# Reading a nanobody interface on an archaeal DUF5611 protein

The target, an archaeal DUF5611 family protein or one domain of it: MKFDIKRGHGSSLEGDGLRKLMQDILGPVKEKDDGTLVTSFGATTQFEVKMLSKTVLSVVSESDKKASPEAMGESSKKYNKFMEAATGFNSKERTKRLKKKAKDGKL

The starting nanobody: EVQLVESGGGLVQAGGSLGLSCSASGLPFSYSDMGWYRQAPGKQREFVARILSSGRTYYADTVKGRFTISRDNAKNTVYLQMNSLKPEDTAVYYCSSNFEMFNFYWGQGTLVTVSS

The predicted pose of the binder on its target:
Amino acid sequence: MKFDIKRGHGSSLEGDGLRKLMQDILGPVKEKDDGTLVTSFGATTQFEVKMLSKTVLSVVSESDKKASPEAMGESSKKYNKFMEAATGFNSKERTKRLKKKAKDGKL
Amino acid sequence: EVQLVESGGGLVQAGGSLGLSCSASGLPFSYSDMGWYRQAPGKQREFVARILSSGRTYYADTVKGRFTISRDNAKNTVYLQMNSLKPEDTAVYYCSSNFEMFNFYWGQGTLVTVSS
């Protein structure tokens, strides 16, 4: 899924910025050959992140579909903290942006 | 604002059946994964069933074969059909939804009581 990065915010992710942010909030990070960063946390079994541009973040994840509410709660907290720090948008604003894209047929 | 409203809870005898529904608003329902969880008195909330936006379903082992999750995207509604109910199925049942991966929303819950 592709997420907007707030204008002017993307420079903080350049270089090692995204990797450090993932390590600080989510946990140990591996890097794939194409530069995609990978981690896991809570119910999230694989969490893949790549900065596609200064304004677009790509996020792909796999999860335990039968996860306990506790594991889901950990994933939710870490995910929302990371996404706000990475994109500059809180969960309410990200939901609004994605709802508009869905309404406009752009998902 | 996202809202999930459960209905259909009540008192039922063991061996009976009950249908729950959850009406969702404030999210693009056809792109959302929907689920049911339950919490028995004095216990932690536990997974019951999930239906993905694709229609693929997952069940807790304790309910598999007895419960059926389904969705109606035209009505923004997810359903839980509960058959062959047991006293241990007594719980508050919560609807859940996620549109953005781990950005989950919860309903207020509906009480199901199964008497022996």

Residues are numbered sequentially along each chain, without an antibody numbering scheme. Every structure and effect below was computed, by comparing predicted complexes, and none was measured.

The binder's CDR2 and nearby framework met the target loop carrying Lys65 and Lys66. CDR3 lay against the target's helical residues from Met72 to Leu98 and reached its strands, while CDR1 approached target Lys99, Ala102 and Leu107. Each design made one swap in the template, meaning the best design up to that point.

## CDR2 and the middle of CDR3

The first design changed arginine 50 to valine in CDR2, where the arginine hydrogen-bonded to the backbone of target Lys65. The prediction was that taking on valine would impair engagement. Val50 only grazed Lys65, and the likely cost was the lost bond, which a short hydrocarbon side chain cannot make.

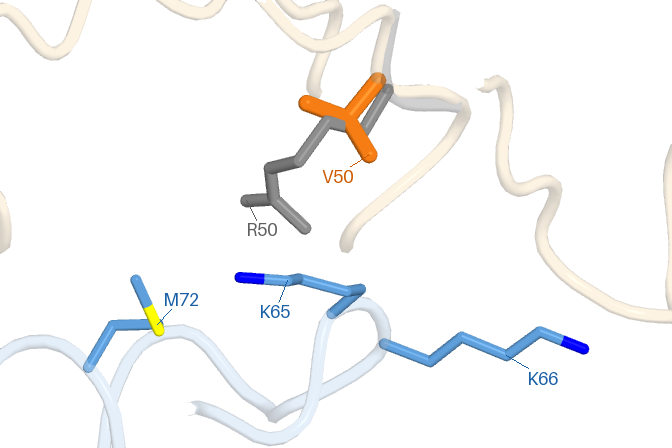
Arginine 50 to valine near target Lys65, Lys66 and Met72, with the old side chain gray, the new one orange and target residues blue. Dashes in these pictures mark polar contacts in a single prediction; some don't hold up in repeat predictions, and the text doesn't count them.

Nearby, leucine 52 to methionine replaced a side chain resting against target Lys65. As I read the prediction, this was a non-event for binding. Methionine made the same contact, suggesting that either residue could cover the lysine's hydrocarbon stem. The template kept leucine.

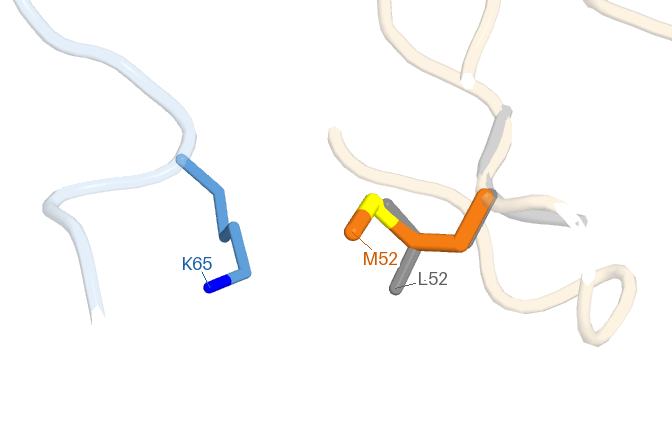
Leucine 52 to methionine beside target Lys65.

In CDR3, phenylalanine 102 to glycine removed a ring touching target Thr44, Ser63, Ser75 and Tyr79, at a position whose backbone bonded to target Ser76. In simulations, the variant was predicted to bind more favorably, and it became the template. Gly102 made backbone hydrogen bonds to both Ser76 and target Asn80. Elsewhere, binder Arg50 settled against target Lys65, and binder Trp106 against target Pro69. Perhaps the ring had crowded this largely polar spot, and glycine let the loop sit closer.

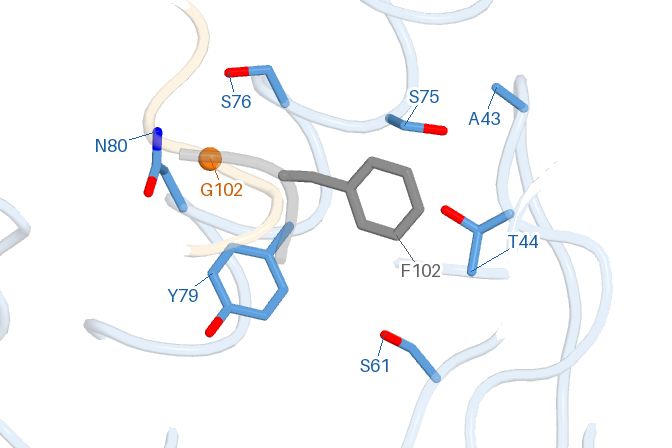
Phenylalanine 102 to glycine among target Thr44, Ser75, Ser76, Tyr79 and Asn80.

Next came arginine 50 to tyrosine, where the arginine now both bonded to and leaned on target Lys65. With tyrosine, the binder was expected to bind far less tightly. The ring still touched Lys65 but made no hydrogen bond, and binder Tyr37 lost its bond to the backbone of target Ala67. Bulk apparently could not replace arginine's long, flexible reach to the backbone.

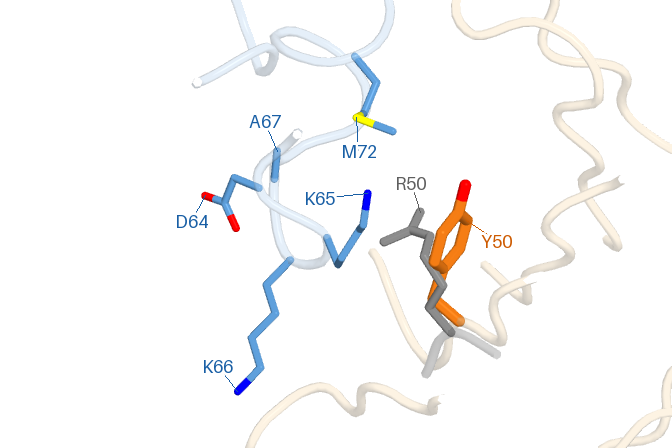
Arginine 50 to tyrosine beside target Lys65, Lys66 and Ala67.

Arginine 50 to valine was then tried in the Gly102 template, replacing the same two contacts with target Lys65. Engagement was predicted to suffer. Valine scarcely reached the lysine, and new backbone bonds from binder Glu100 and Met101 did not compensate. Every replacement at position 50 had lost the Lys65 backbone bond, making it the likeliest reason to keep arginine.

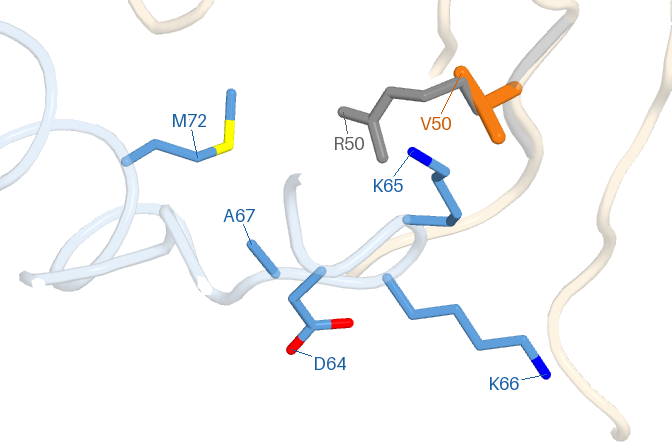
Arginine 50 to valine in the Gly102 template, near target Lys65, Lys66 and Ala67.

## The CDR1 and CDR2 flanks and the CDR3 polar contacts

Tyrosine 31 to isoleucine altered a CDR1 residue lying on target Ala102 and Leu107. To my eye, the modelled effect on binding was neutral. Isoleucine gave up Ala102 but held Leu107, so a smaller hydrophobic group seemed sufficient for this nonpolar patch. Tyrosine stayed in the template.

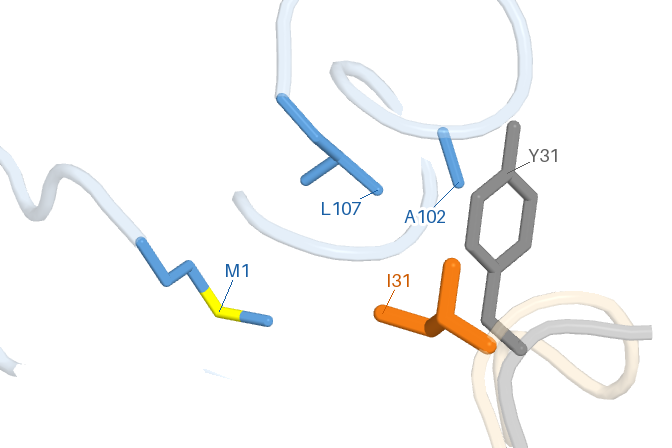
Tyrosine 31 to isoleucine near target Ala102 and Leu107.

In CDR2, tyrosine 58 to alanine removed a ring that lay against target Lys65. The simulated variant was predicted to bind much less favorably than the template. Alanine still touched Lys65, so the pattern of contacts did not explain the drop. A lone methyl group may simply have buried too little surface.

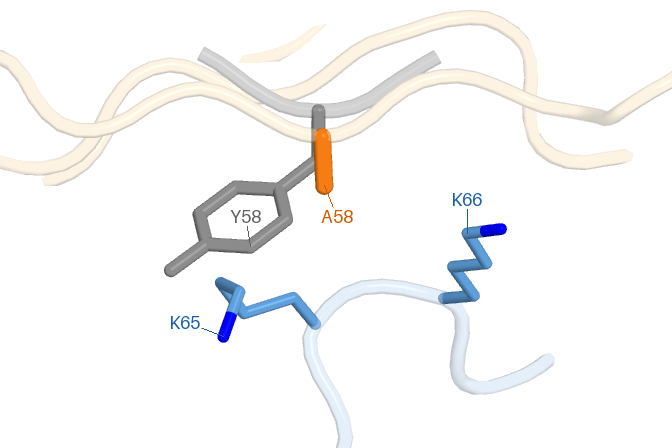
Tyrosine 58 to alanine beside target Lys65 and Lys66.

Tyrosine 58 to valine replaced that same ring on target Lys65 with a branched side chain. With valine, the binder was expected to bind about as tightly. Its contact shifted to target Lys66, suggesting that moderate hydrophobic bulk against either lysine could serve. The template was unchanged.

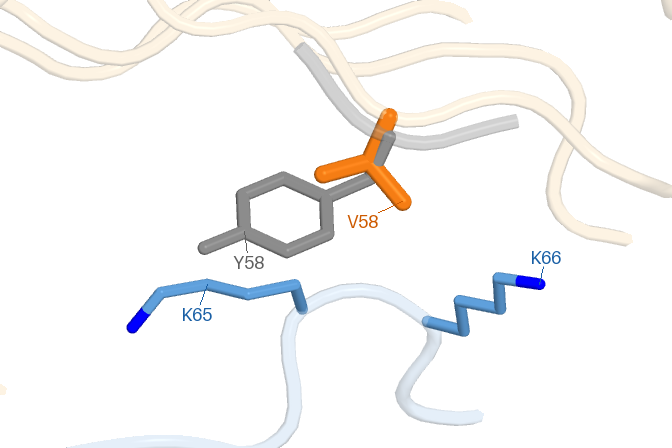
Tyrosine 58 to valine beside target Lys65 and Lys66.

Leucine 27 to valine shortened a CDR1 residue that only brushed target Lys99. The binder was predicted to preserve its engagement on taking valine. Val27 had no stable contact with the target, and gains and losses elsewhere apparently balanced out. The position seemed peripheral, and leucine was retained.

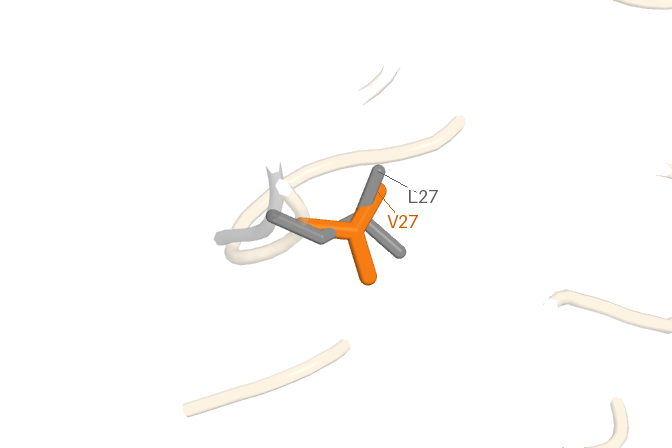
Leucine 27 to valine, with the old binder laid onto the new pose and no target residue close enough to draw.

In CDR3, asparagine 103 to aspartate put a charge on a residue that hydrogen-bonded to target Ser91. I read this as a predicted loss for binding. The Ser91 bond survived, so the direct contact offered no explanation. Aspartate's side chain cannot donate hydrogen bonds as the amide does, and partly burying its charge may have been costly.

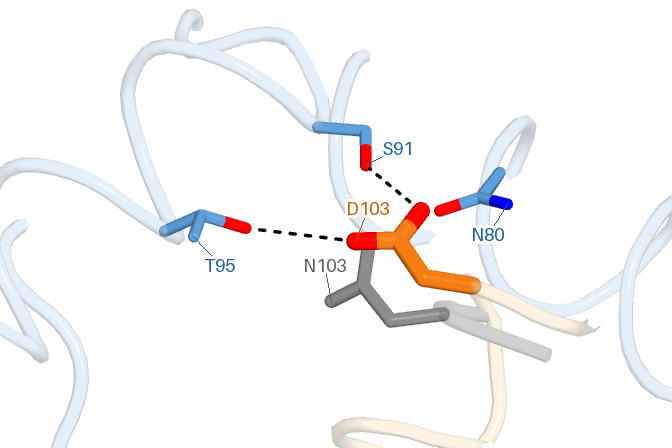
Asparagine 103 to aspartate near target Asn80, Ser91 and Thr95.

Tyrosine 59 to tryptophan enlarged a CDR2 residue whose backbone bonded to target Lys66. In simulations, the variant was predicted to bind about as favorably as the template, and it was not carried forward. The bond remained, presumably because a main-chain contact depends little on which ring is attached.

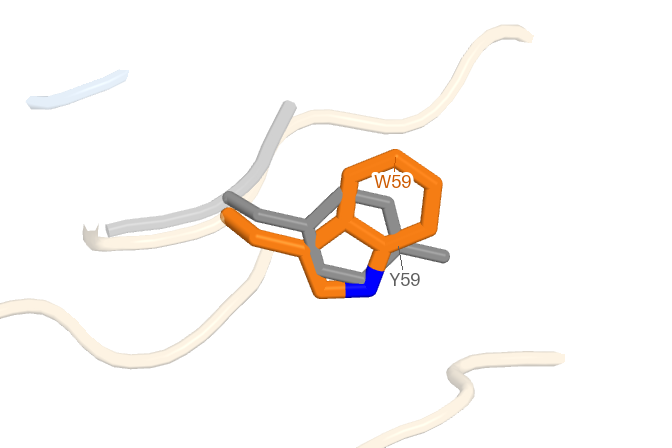
Tyrosine 59 to tryptophan, with no target residue close enough to draw.

Tyrosine 31 to glutamate brought an acid to the CDR1 position covering target Ala102 and Leu107. The binder was expected to bind less tightly with it. Glutamate lost Leu107 and hardly reached Ala102, while binder Tyr37 and Arg50 also lost some packing. Since isoleucine had been tolerated, this patch probably needed a hydrophobic partner.

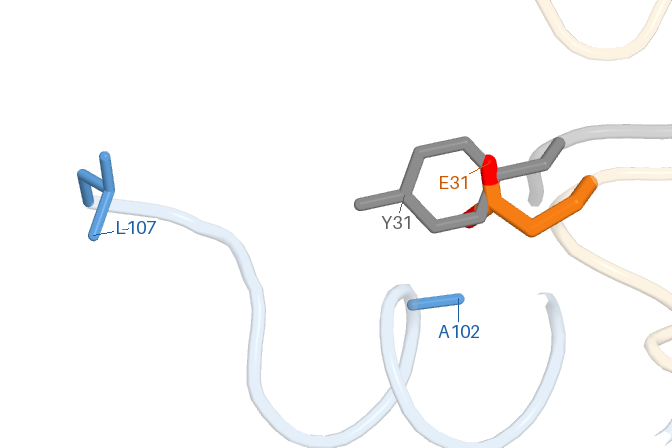
Tyrosine 31 to glutamate near target Ala102 and Leu107.

## The CDR3 loop and the Lys65 contact

Phenylalanine 104 to tyrosine added a hydroxyl to a ring resting on target Met72 and Ser76. The swap was predicted to enhance engagement, and it joined Gly102 in the template. Tyr104 packed against target Ala43, Met72 and Ser75 and made a backbone hydrogen bond to Ser76. Binder Glu100 also gained a backbone bond to target Tyr79. The slightly longer, polar-tipped ring seemed to fit this mixed surface more fully.

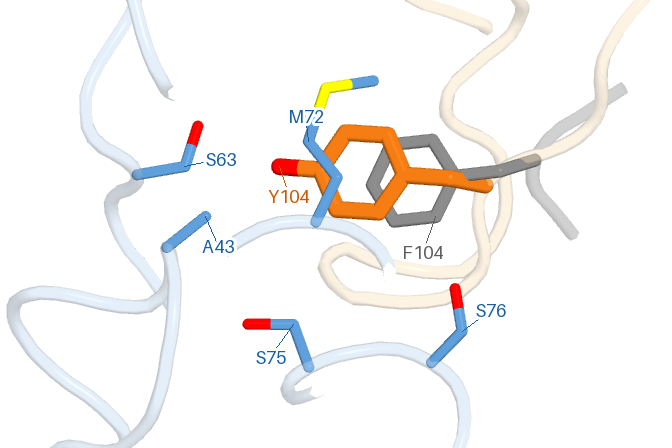
Phenylalanine 104 to tyrosine among target Ala43, Met72, Ser75 and Ser76.

Tyrosine 104 to aspartate then replaced the ring spanning target Ala43, Met72 and Ser75 with a short acid. The way I saw it, the prediction showed a heavy loss for binding. Asp104 made only glancing contact with Met72 and Ser76, and binder Tyr37 and Glu100 each lost a hydrogen bond. The ring had probably both filled this space and steadied neighboring contacts.

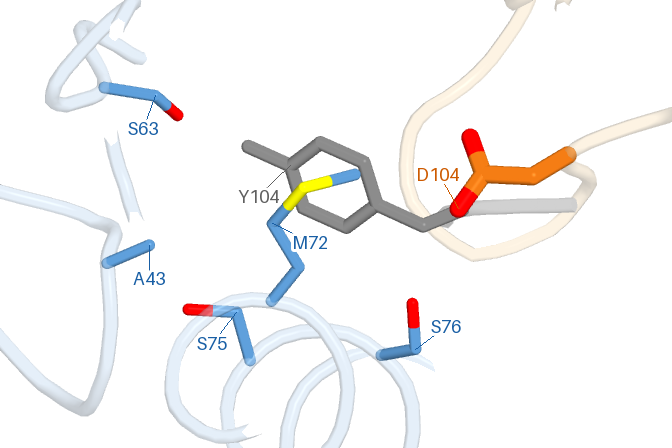
Tyrosine 104 to aspartate among target Ala43, Met72, Ser75 and Ser76.

Asparagine 103 to phenylalanine replaced an amide that by now touched target Tyr79 and bonded to target Asn80 and Ser91. In the simulated complex, the variant was predicted to bind less favorably. The ring lay against Ser91 and target Thr95 but made neither bond. Together with the aspartate result, this suggested a preference for a small, neutral, polar side chain.

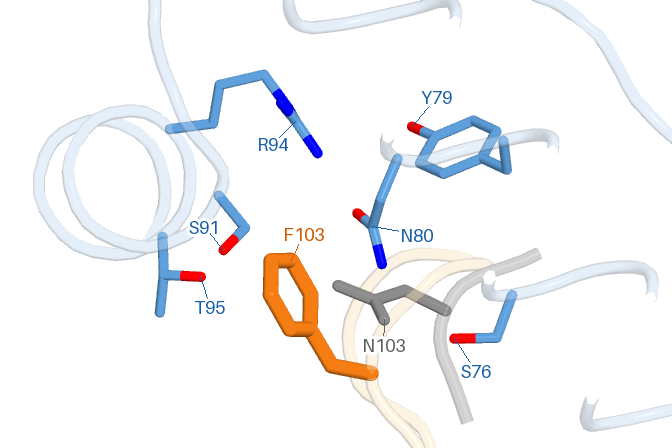
Asparagine 103 to phenylalanine among target Tyr79, Asn80, Ser91 and Thr95.

Methionine 101 to glycine removed a side chain touching target Met1, Val59, Val60 and Ser61. With glycine, the binder was expected to bind more tightly, and this design became the template. Gly101 made a backbone hydrogen bond to Ser61, and binder Tyr105 gained a bond to target Ser91. As at position 102, freedom to place the main chain may have been worth more than side-chain packing.

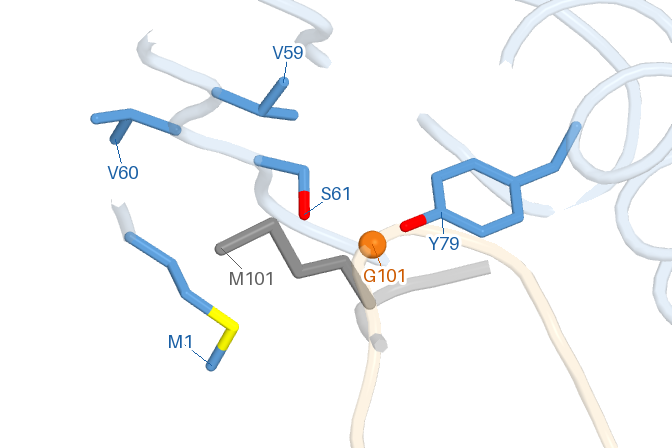
Methionine 101 to glycine near target Met1, Val59, Val60 and Ser61.

Tyrosine 104 to tryptophan enlarged the ring lying on target Ala43, Met72 and Ser75. If the binder took on tryptophan, the prediction ran, engagement would be severely impaired. Trp104 kept Met72 and the backbone bond to target Ser76 but lost Ala43 and Ser75. The broader indole probably could not sit as tyrosine did, so aromatic character alone seemed insufficient.

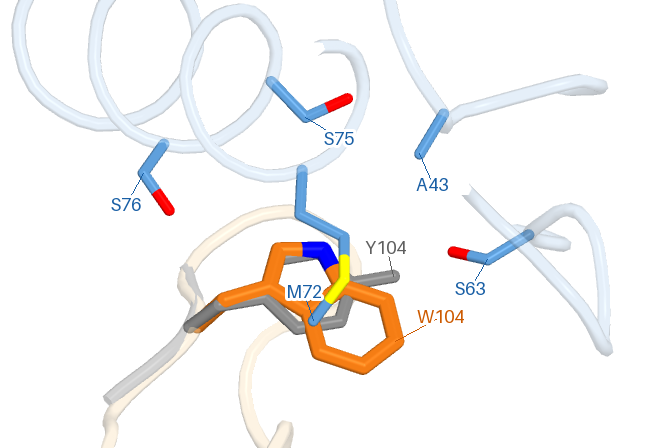
Tyrosine 104 to tryptophan among target Ala43, Met72, Ser75 and Ser76.

Tyrosine 105 to histidine changed the residue that had just gained a bond to target Ser91. I took the computed result as a non-event for binding. His105 had no lasting target contact, and binder Gly101 lost its bond to target Ser61. Neither bond therefore looked essential, which cautioned against crediting the Gly101 gain to those bonds alone. Tyrosine stayed.

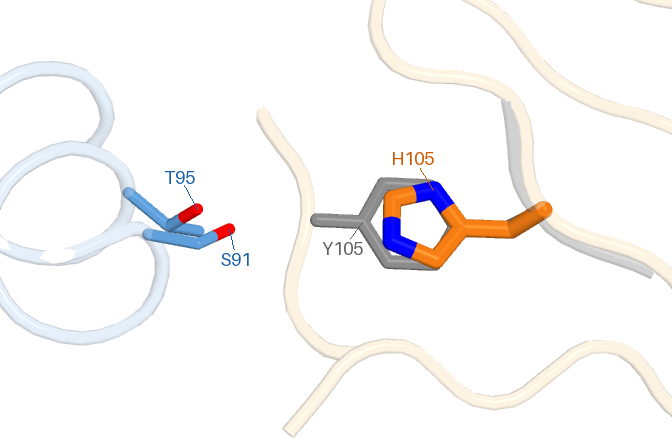
Tyrosine 105 to histidine near target Ser91 and Thr95.

Back in CDR2, tyrosine 58 to lysine placed a positive charge where the ring met target Lys65. In simulations, the variant was predicted to bind far less favorably than the template. Lys58 still touched Lys65, and binder Asp33 even gained a salt bridge to that target lysine, so the contacts did not account for the loss. Repulsion from target Lys65 and Lys66 was a plausible cause, consistent with neutral valine being tolerated.

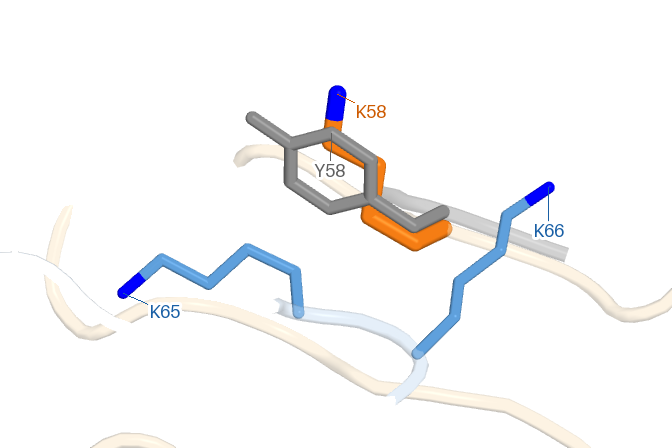
Tyrosine 58 to lysine beside target Lys65 and Lys66.

## The whole interface

The best design overall carried phenylalanine 102 to glycine, phenylalanine 104 to tyrosine and methionine 101 to glycine. It was predicted to bind far better than the starting nanobody, with a confidently modelled interface.

Its sequence: EVQLVESGGGLVQAGGSLGLSCSASGLPFSYSDMGWYRQAPGKQREFVARILSSGRTYYADTVKGRFTISRDNAKNTVYLQMNSLKPEDTAVYYCSSNFEGGNYYWGQGTLVTVSS

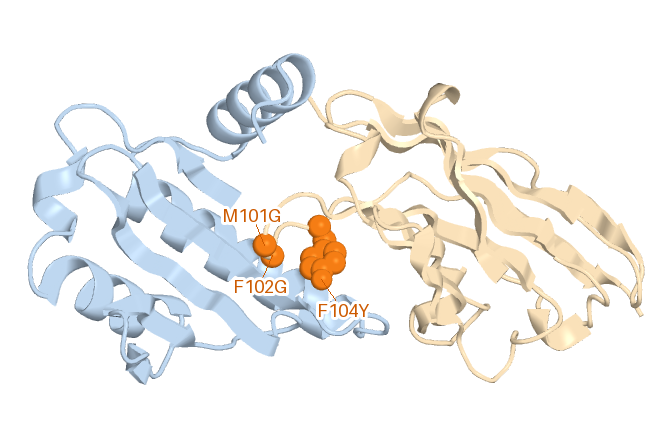
The final complex, with the target pale blue, the binder pale orange and side chains that differ from the start as orange spheres.

In CDR3, the predictions favored glycine at binder positions 101 and 102, with the main chain close to target Ser61 and Ser76. They favored asparagine at 103, bonding to target Asn80 and Ser91, and tyrosine at 104, covering target Ala43, Met72 and Ser75. Binder Glu100 bonded to target Tyr79 and formed a salt bridge with target Arg94, while binder Tyr37, Arg45 and Trp106 lay on target Pro69, though none of these positions was varied.

At the target's lysine loop, the predictions favored binder Arg50 for its bond to the Lys65 backbone, and an uncharged side chain with some hydrophobic bulk at binder position 58. Binder position 31 did best with a hydrophobic group against target Leu107, while positions 27, 52, 59 and 105 tolerated the one swap tried at each. The changes to avoid, by these predictions, were acids at 31, 103 or 104, phenylalanine at 103, tryptophan at 104, alanine or lysine at 58, and giving up Arg50.